Mutations at the interface between a nanobody and an RloB domain

The target is an RloB domain-containing protein from Negativicutes, and the sequence shown may be one domain of it.

Target sequence: MVSWVKHLSLMGKTRIVQVVDYEGNQPNDRQTFLNMLDDMHQASRIKQVDCQLGYSNLTFELWILLHKIDYRTPLTTKAQYLEQLNRAFHKNFETLKKYKQEKNFQNILQNITLDDVKKAIARAERIRKYNEENFHKEVYKRKYIYFKDNPDCSLQEAIKDVLTECGLMKKG

The binder is a nanobody (VHH) of 116 residues, with three binding loops, CDR1 to CDR3.

Starting sequence: EVQLVESGGGLVQAGGSLGLSCSASGLISNILAMGWYRQAPGKQREFVARINIDGGTKYADTVKGRFTISRDNAKNTVYLQMNSLKPEDTAVYYCSSLTFILFQYWGQGTLVTVSS

Backbone model:
Amino acid sequence: MVSWVKHLSLMGKTRIVQVVDYEGNQPNDRQTFLNMLDDMHQASRIKQVDCQLGYSNLTFELWILLHKIDYRTPLTTKAQYLEQLNRAFHKNFETLKKYKQEKNFQNILQNITLDDVKKAIARAERIRKYNEENFHKEVYKRKYIYFKDNPDCSLQEAIKDVLTECGLMKKG
Amino acid sequence: EVQLVESGGGLVQAGGSLGLSCSASGLISNILAMGWYRQAPGKQREFVARINIDGGTKYADTVKGRFTISRDNAKNTVYLQMNSLKPEDTAVYYCSSLTFILFQYWGQGTLVTVSS
């Protein structure tokens, strides 16, 4: 499991956004994810900082794809993500590993606009609403929400908060 | 990756003025906002000013009315005009940028010293 910590300092407040994939196919992967949630909980209590979860089930590429496509069919395998990435961004990557090379990934990001980001937020919120209606919601320490049984992401929550603070989205 | 270079720091007398600039290069198409933070010796880094991609601005209460942030989109450069400087404005000033995917980048900092 690959994770990233983003420290955001906007308007004098520090936020920590943990960006991570939920790969709960194996018990070890599930326990690693839960240990990270506990680390975030302990850090928020000790350091008095706001920690937010920015997860993706199965992979961060769900969030990337939502910038260009509506979620129509559950994407549950890495091969499905690669196929859709190639289609959406007009690429011919043979593997996700090749796509993730720094230069290739930066090229993909150059094709994302602010309007795309707003659309991605709306698409992610629709997925979350569908999951809340149809799947069991997991809640860790009354704060961190995730869905283990269907594709989902939560990074849009942090991005929406930032856009709202910047006056680029309405408070909702 | 975004690279940020600050300039314009130096020594100035209280009541004086100083202009800072910050030049951005690299993956600049994803920049949502650029801004300034400062860190005085022995203090935590604090927000100073921010300018968003749409031109909207925000200031810390301690600098409102004295500092002005502006942007030159053609040069990918932001400016901080600091007027009516006080000794408590003495700090290392850092340029920062925030992208759509929540990467926040920092410059190396430029020292501003305000003497009484």
């Amino acid at each position: 499991m690959v994770s990233w910590v983003k420290h955001l300092s906007l308007m004098g407040k520090t936020r920590i956004v943990q960006v991570v994939d939920y790969e709960g196919n194996q018990p070890n992967d599930r326990q690693t994810f839960l240990n990270m949630l506990d680390d975030m909980h302990q850090a928020s209590r000790i350091k008095q900082v706001d920690c937010q979860l920015g997860y993706s089930n199965l992979t961060f590429e769900l969030w990337i794809l939502l910038h260009k496509i509506d979620y129509r069919t559950p994407l549950t395998t890495k091969a499905q993500y690669l196929e859709q990435l190639n289609r959406a961004f007009h690429k011919n990557f043979e593997t996700l590993k090749k796509y993730k090379q720094e230069k290739n990934f930066q090229n993909i990001l150059q094709n994302i606009t602010l309007d795309d980001v707003k659309k991605a937020i709306a698409r992610a919120e629709r997925i979350r609403k569908y999951n809340e209606e149809n799947f069991h919601k997991e809640v860790y320490k009354r704060k961190y929400i995730y869905f283990k049984d269907n594709p989902d992401c939560s990074l849009q929550e942090a991005i929406k908060d930032v856009l709202t603070e910047c006056g680029l989205m309405k408070k909702g | 990756e975004v690279q940020l270079v600050e300039s314009g720091g130096g020594l100035v007398q209280a009541g004086g003025s100083l202009g800072l600039s910050c030049s951005a290069s690299g993956l600049i198409s994803n920049i949502l906002a650029m801004g300034w933070y400062r860190q005085a010796p022995g203090k935590q880094r604090e927000f100073v000013a921010r300018i968003n991609i749409d031109g909207g601005t925000k200031y810390a209460d301690t600098v409102k009315g004295r500092f002005t942030i502006s942007r030159d989109n053609a040069k990918n450069t932001v400016y901080l005009q600091m007027n009516s400087l006080k000794p408590e404005d003495t700090a290392v000033y850092y340029c920062s940028s925030l992208t759509f995917i929540l990467f926040q980048y920092w410059g190396q900092g430029t020292l501003v010293t305000v003497s009484s």

The site on the target is largely hydrophobic. Helices supply Leu109, Val117, Val162, Leu163 and Cys166, a strand runs from Lys6 to Leu10, and loops add Met11, Ile112 and Leu168. Both chains are numbered sequentially, without an antibody numbering scheme.

All structures and outcomes here are computed, not measured, and real binding may differ. Each trial mutates the best design so far, called the parent sequence, and is compared with it. The starting nanobody has no reliably modelled position on the target.

The first trial is Leu32→Pro/Phe100→Trp, in the binder's CDR1 and CDR3, where neither original residue has assignable contacts. The pair is predicted to make the binder less potent than the parent sequence. The variant also lacks a dependable placement, so neither mutation can be singled out.

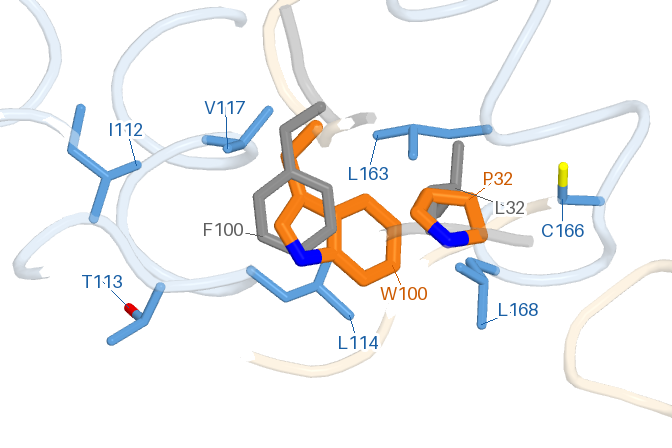
Leu32→Pro/Phe100→Trp near target Ile112, Val117 and Leu168, with old side chains in gray, new ones in orange and target residues in blue. In every panel, a dashed line is a polar contact in that particular model; the description keeps to bonds found in a majority of the models.

Asn52→Leu replaces a polar CDR2 residue, likewise without known partners, with a hydrophobic one. Interaction with the target is expected to be disfavoured. The complex remains uncertain and offers no structural explanation.

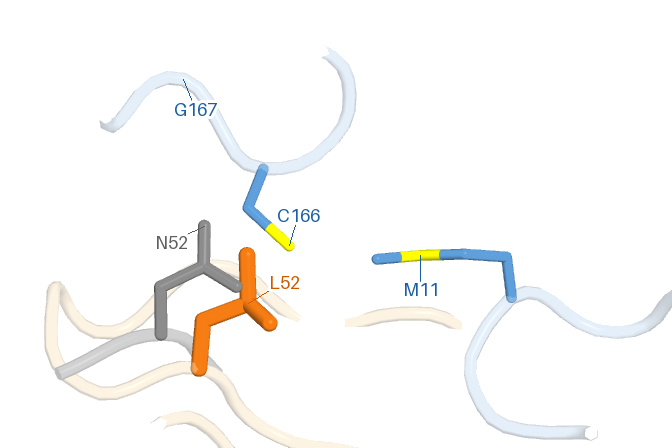
Asn52→Leu with target Met11, Cys166 and Gly167.

Leu32→Ile moves the branch of this still unplaced CDR1 side chain one carbon nearer the backbone. The predicted change in binding is an increase. The nanobody now takes a defined position, with Ile32 against target Leu168. Since the isomers are similar in size and hydrophobicity, shape probably makes the difference. The variant becomes the parent sequence.

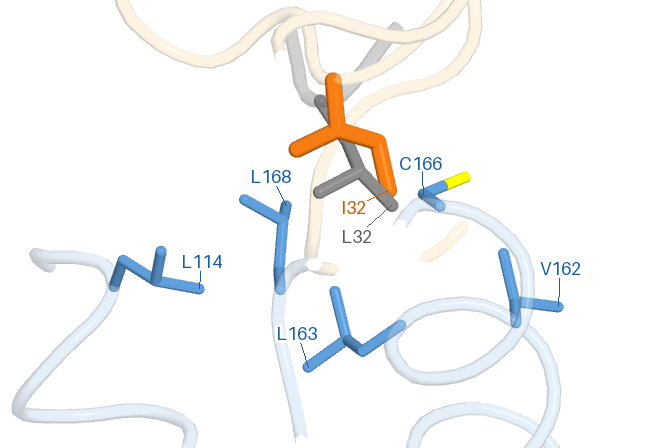
Leu32→Ile with target Leu163, Cys166 and Leu168.

Ile32→Phe puts an aromatic ring in place of the side chain touching target Leu168. The parent sequence is predicted to remain the better binder. The defined placement disappears, suggesting that a larger hydrophobic group cannot stand in for the shape of isoleucine.

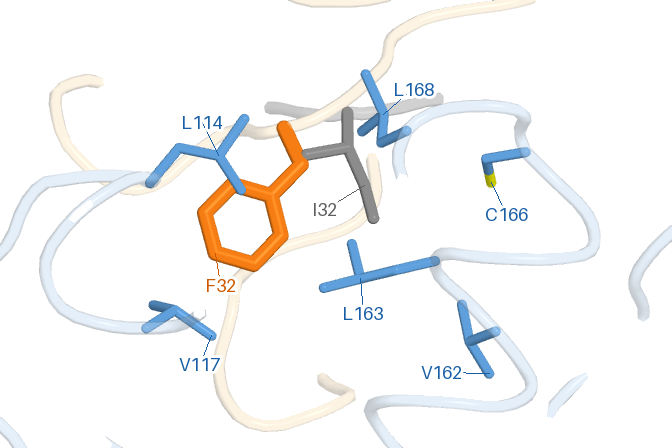
Ile32→Phe with target Val162, Leu163 and Leu168.

Ile101→Leu/Phe103→Ser alters CDR3, where Ile101 rests against target Leu109 and Phe103 only grazes target Lys6. Predicted binding rises greatly. Leu101 keeps the Leu109 contact, and Ser103 forms a hydrogen bond to Lys6. A hydroxyl plausibly suits a charged lysine better than a phenyl ring does, although the two contributions cannot be separated. Both mutations enter the parent sequence.

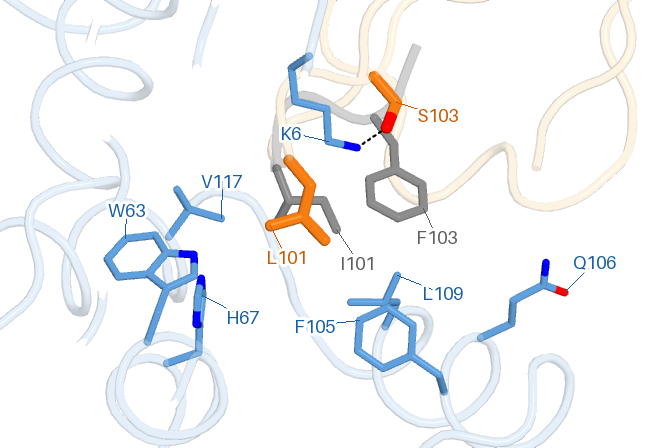
Ile101→Leu/Phe103→Ser with target Lys6, Phe105 and Leu109.

Ser29→Asn enlarges a CDR1 residue that brushes target Gln110. The mutation is predicted to lower potency. Asn29 finds no lasting partner, and binder Leu102 loses its contact with target Lys6. The amide seems to offer nothing at this edge of the interface.

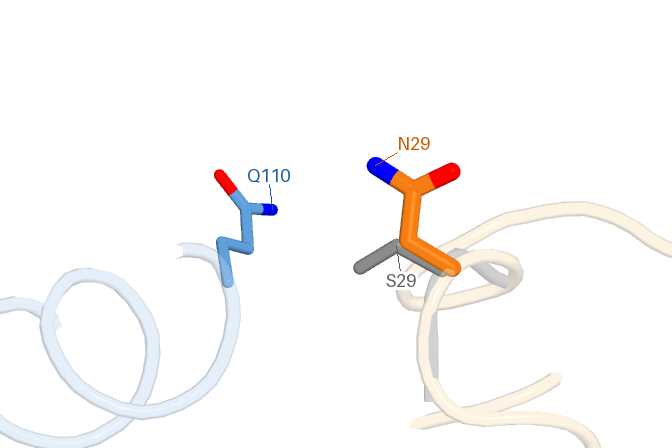
Ser29→Asn with target Gln110.

Asp54→Pro removes a charge from a CDR2 residue lying against target Leu168. Interaction is expected to be essentially unaffected. Proline keeps that contact, so the carboxylate appears dispensable. Elsewhere, gains such as hydrogen bonds from binder Tyr37 and Arg50 to the target backbone may offset contacts lost by binder Leu27, Asn52 and Ile53. The parent sequence is kept.

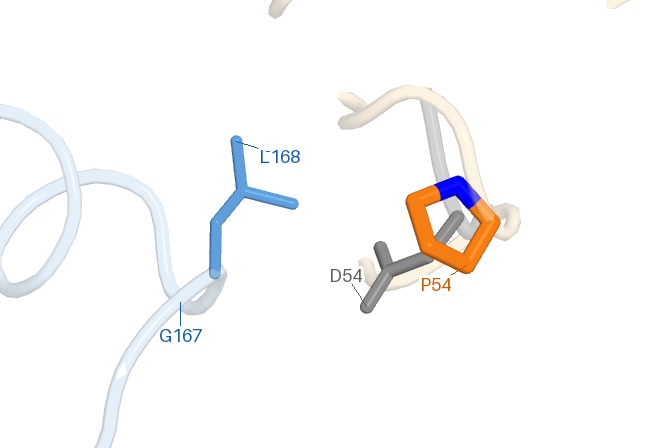
Asp54→Pro with target Gly167 and Leu168.

Ile32→Tyr/Asn52→Met changes two binder residues at once. Ile32 now touches target Leu163 and Leu168, while Asn52 contacts target Cys166 and Leu168 and hydrogen-bonds to the Cys166 backbone. The predicted change in binding is a large decrease, and the variant cannot be placed reliably. Tyrosine may be a poor fit, as phenylalanine seems to be, and methionine cannot replace the amide's hydrogen bond. Either could be responsible.

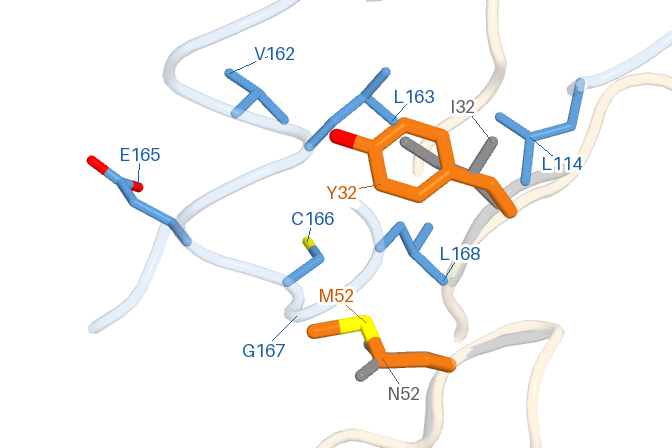
Ile32→Tyr/Asn52→Met, overlaid on the parent's pose, with target Leu163, Cys166 and Leu168.

Asn30→Thr shortens a CDR1 side chain that leans on target Leu109. The variant is predicted to roughly match the parent sequence. Thr30 makes only glancing contact with Leu109, and binder Ile32 loses target Leu163, so these contacts seem to have some slack. Asn30 is retained.

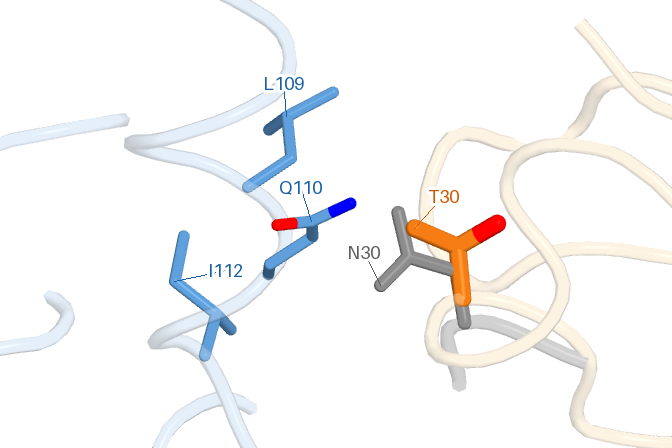
Asn30→Thr with target Leu109, Gln110 and Ile112.

Ser103→Asn exchanges the CDR3 hydroxyl that hydrogen-bonds to target Lys6 for an amide. Predicted binding stays about level. Asn103 preserves the bond, and binder Leu101 gains a backbone hydrogen bond to Lys6 as Leu102 loses its contact there. Either small polar group apparently serves, and Ser103 stays.

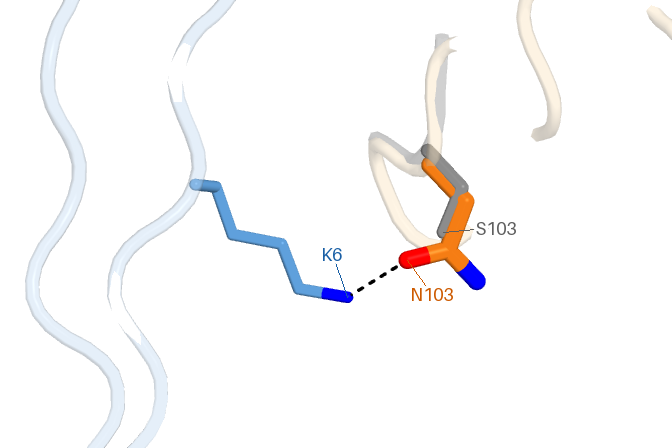
Ser103→Asn with target Lys6.

Leu101→Tyr introduces a phenol ring where CDR3 meets target Leu109. The binder is predicted to become less potent. Yet Tyr101 keeps Leu109, reaches target Phe105 and His67, and hydrogen-bonds to the latter. These contacts do not explain the loss, and they show that a residue can touch more of the target without improving the prediction.

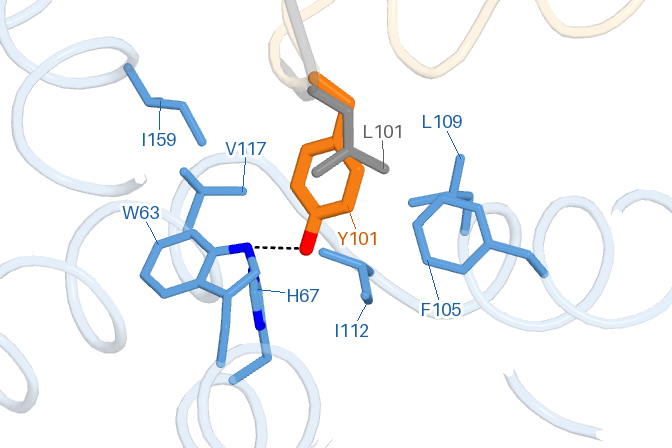
Leu101→Tyr with target His67, Phe105 and Leu109.

Ile53→Tyr makes a similar aliphatic-to-aromatic change in CDR2, at a residue resting on target Leu168. Interaction is expected to be strongly disfavoured. Tyr53 still touches Leu168, so the contacts leave the penalty unexplained, though the bulkier ring may fit less well.

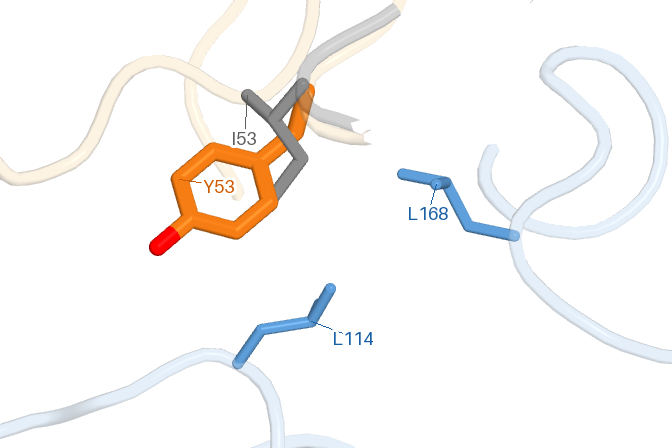
Ile53→Tyr with target Leu114 and Leu168.

Asn30→Phe/Ile32→Glu replaces the CDR1 residues that meet target Leu109 and the Leu163–Leu168 pair, respectively. The computed change in binding is a steep decrease, with no dependable placement. A carboxylate between two leucines would probably be costly to strip of water, but the ring at position 30 may share the blame.

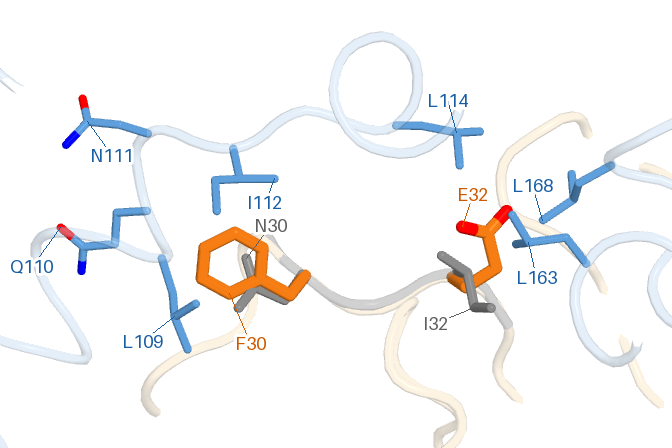
Asn30→Phe/Ile32→Glu, overlaid on the parent's pose, with target Leu109, Leu163 and Leu168.

Ser103→Pro substitutes a ring for the binder's hydrogen-bonding partner of target Lys6. The parent sequence is predicted to be by far the better binder. The variant has no settled position on the target. Proline lacks a polar side chain and restricts the backbone, so it may both remove the bond and distort CDR3.

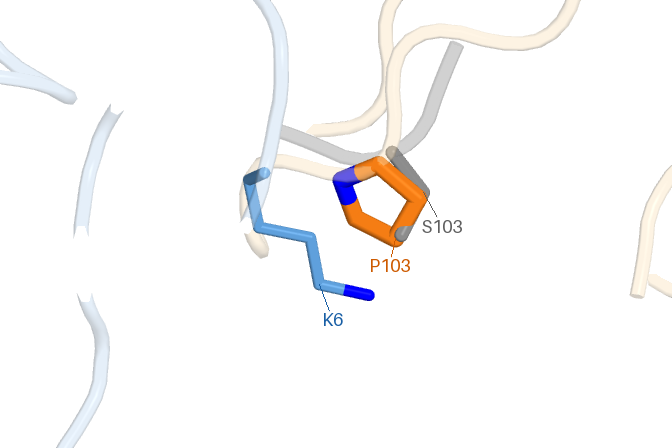
Ser103→Pro with target Lys6.

Phe100→Leu/Ser103→Ile alters two CDR3 residues, the first nestled against target Ile112 and Val117 and the second bonded to target Lys6. Predicted binding falls sharply. Leu100 keeps both partners and adds target Thr113 and Leu114, while Ile103 merely skims Lys6 and Leu109. Binder Leu27 and Ile32 also lose contacts with target Leu109 and Leu163, respectively. The missing hydrogen bond fits the pattern at position 103, but the effect of Leu100 is not isolated.

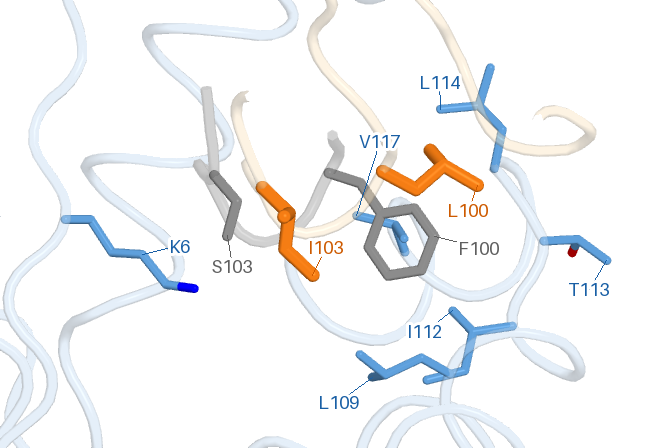
Phe100→Leu/Ser103→Ile with target Lys6, Ile112 and Val117.

Ala33→Val adds two methyl groups to a CDR1 residue that scarcely reaches target Cys166. The binder is predicted to become more potent. Val33 sits against Cys166, probably filling space that alanine leaves open. Binder Tyr37 and Arg50 gain hydrogen bonds to the backbone of target Met11 and Cys166, respectively, and Arg50 shifts its packing from Cys166 to Met11. The binder's Ile32 loses Leu163, and its Leu102 loses Lys6. The mutation is carried forward.

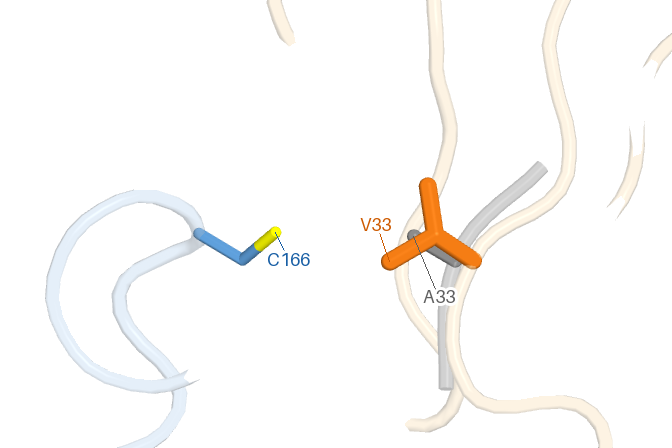
Ala33→Val with target Cys166.

The best design overall therefore carries Leu32→Ile/Ala33→Val/Ile101→Leu/Phe103→Ser. It is predicted to bind far better than the starting nanobody, although its modelled interface is only moderately certain.

Final sequence: EVQLVESGGGLVQAGGSLGLSCSASGLISNIIVMGWYRQAPGKQREFVARINIDGGTKYADTVKGRFTISRDNAKNTVYLQMNSLKPEDTAVYYCSSLTFLLSQYWGQGTLVTVSS

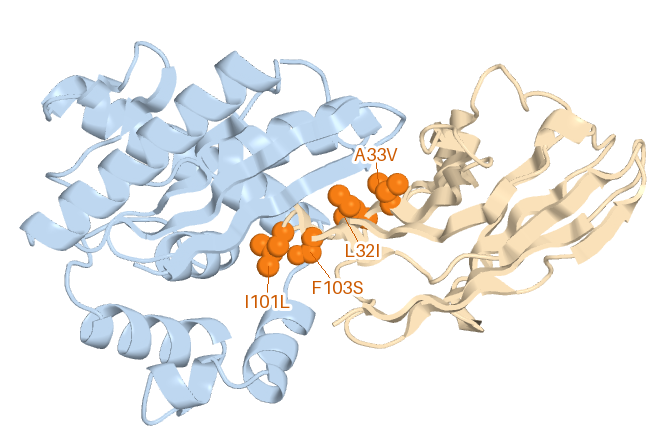
The final complex, with the target in pale blue, the binder in pale orange and side chains that differ from the start as orange spheres.

For this target, the predictions favour compact, branched hydrophobic side chains around its Cys166 and Leu168: isoleucine at binder positions 32 and 53, and valine at 33. Binder Asn52 adds a hydrogen bond to the target backbone there. In CDR3 they favour leucine over tyrosine at 101, against target Leu109, and a small polar residue, serine or asparagine, at 103 to engage target Lys6.

The modelled interface also rests on binder residues never varied alone. Phe100 covers target Ile112 and Val117, Leu102 meets target Leu8, Ala158, Ile159 and Val162, and Tyr37 and Gln104 hydrogen-bond to the backbone at target Ser9. Binder positions 30 and 54 tolerate threonine and proline, respectively. The predictions argue against aromatic rings at 32, 53 and 101, asparagine at 29 and proline at 103, and, less certainly, against a charge at 32 or a hydrophobic side chain at 52 or 103.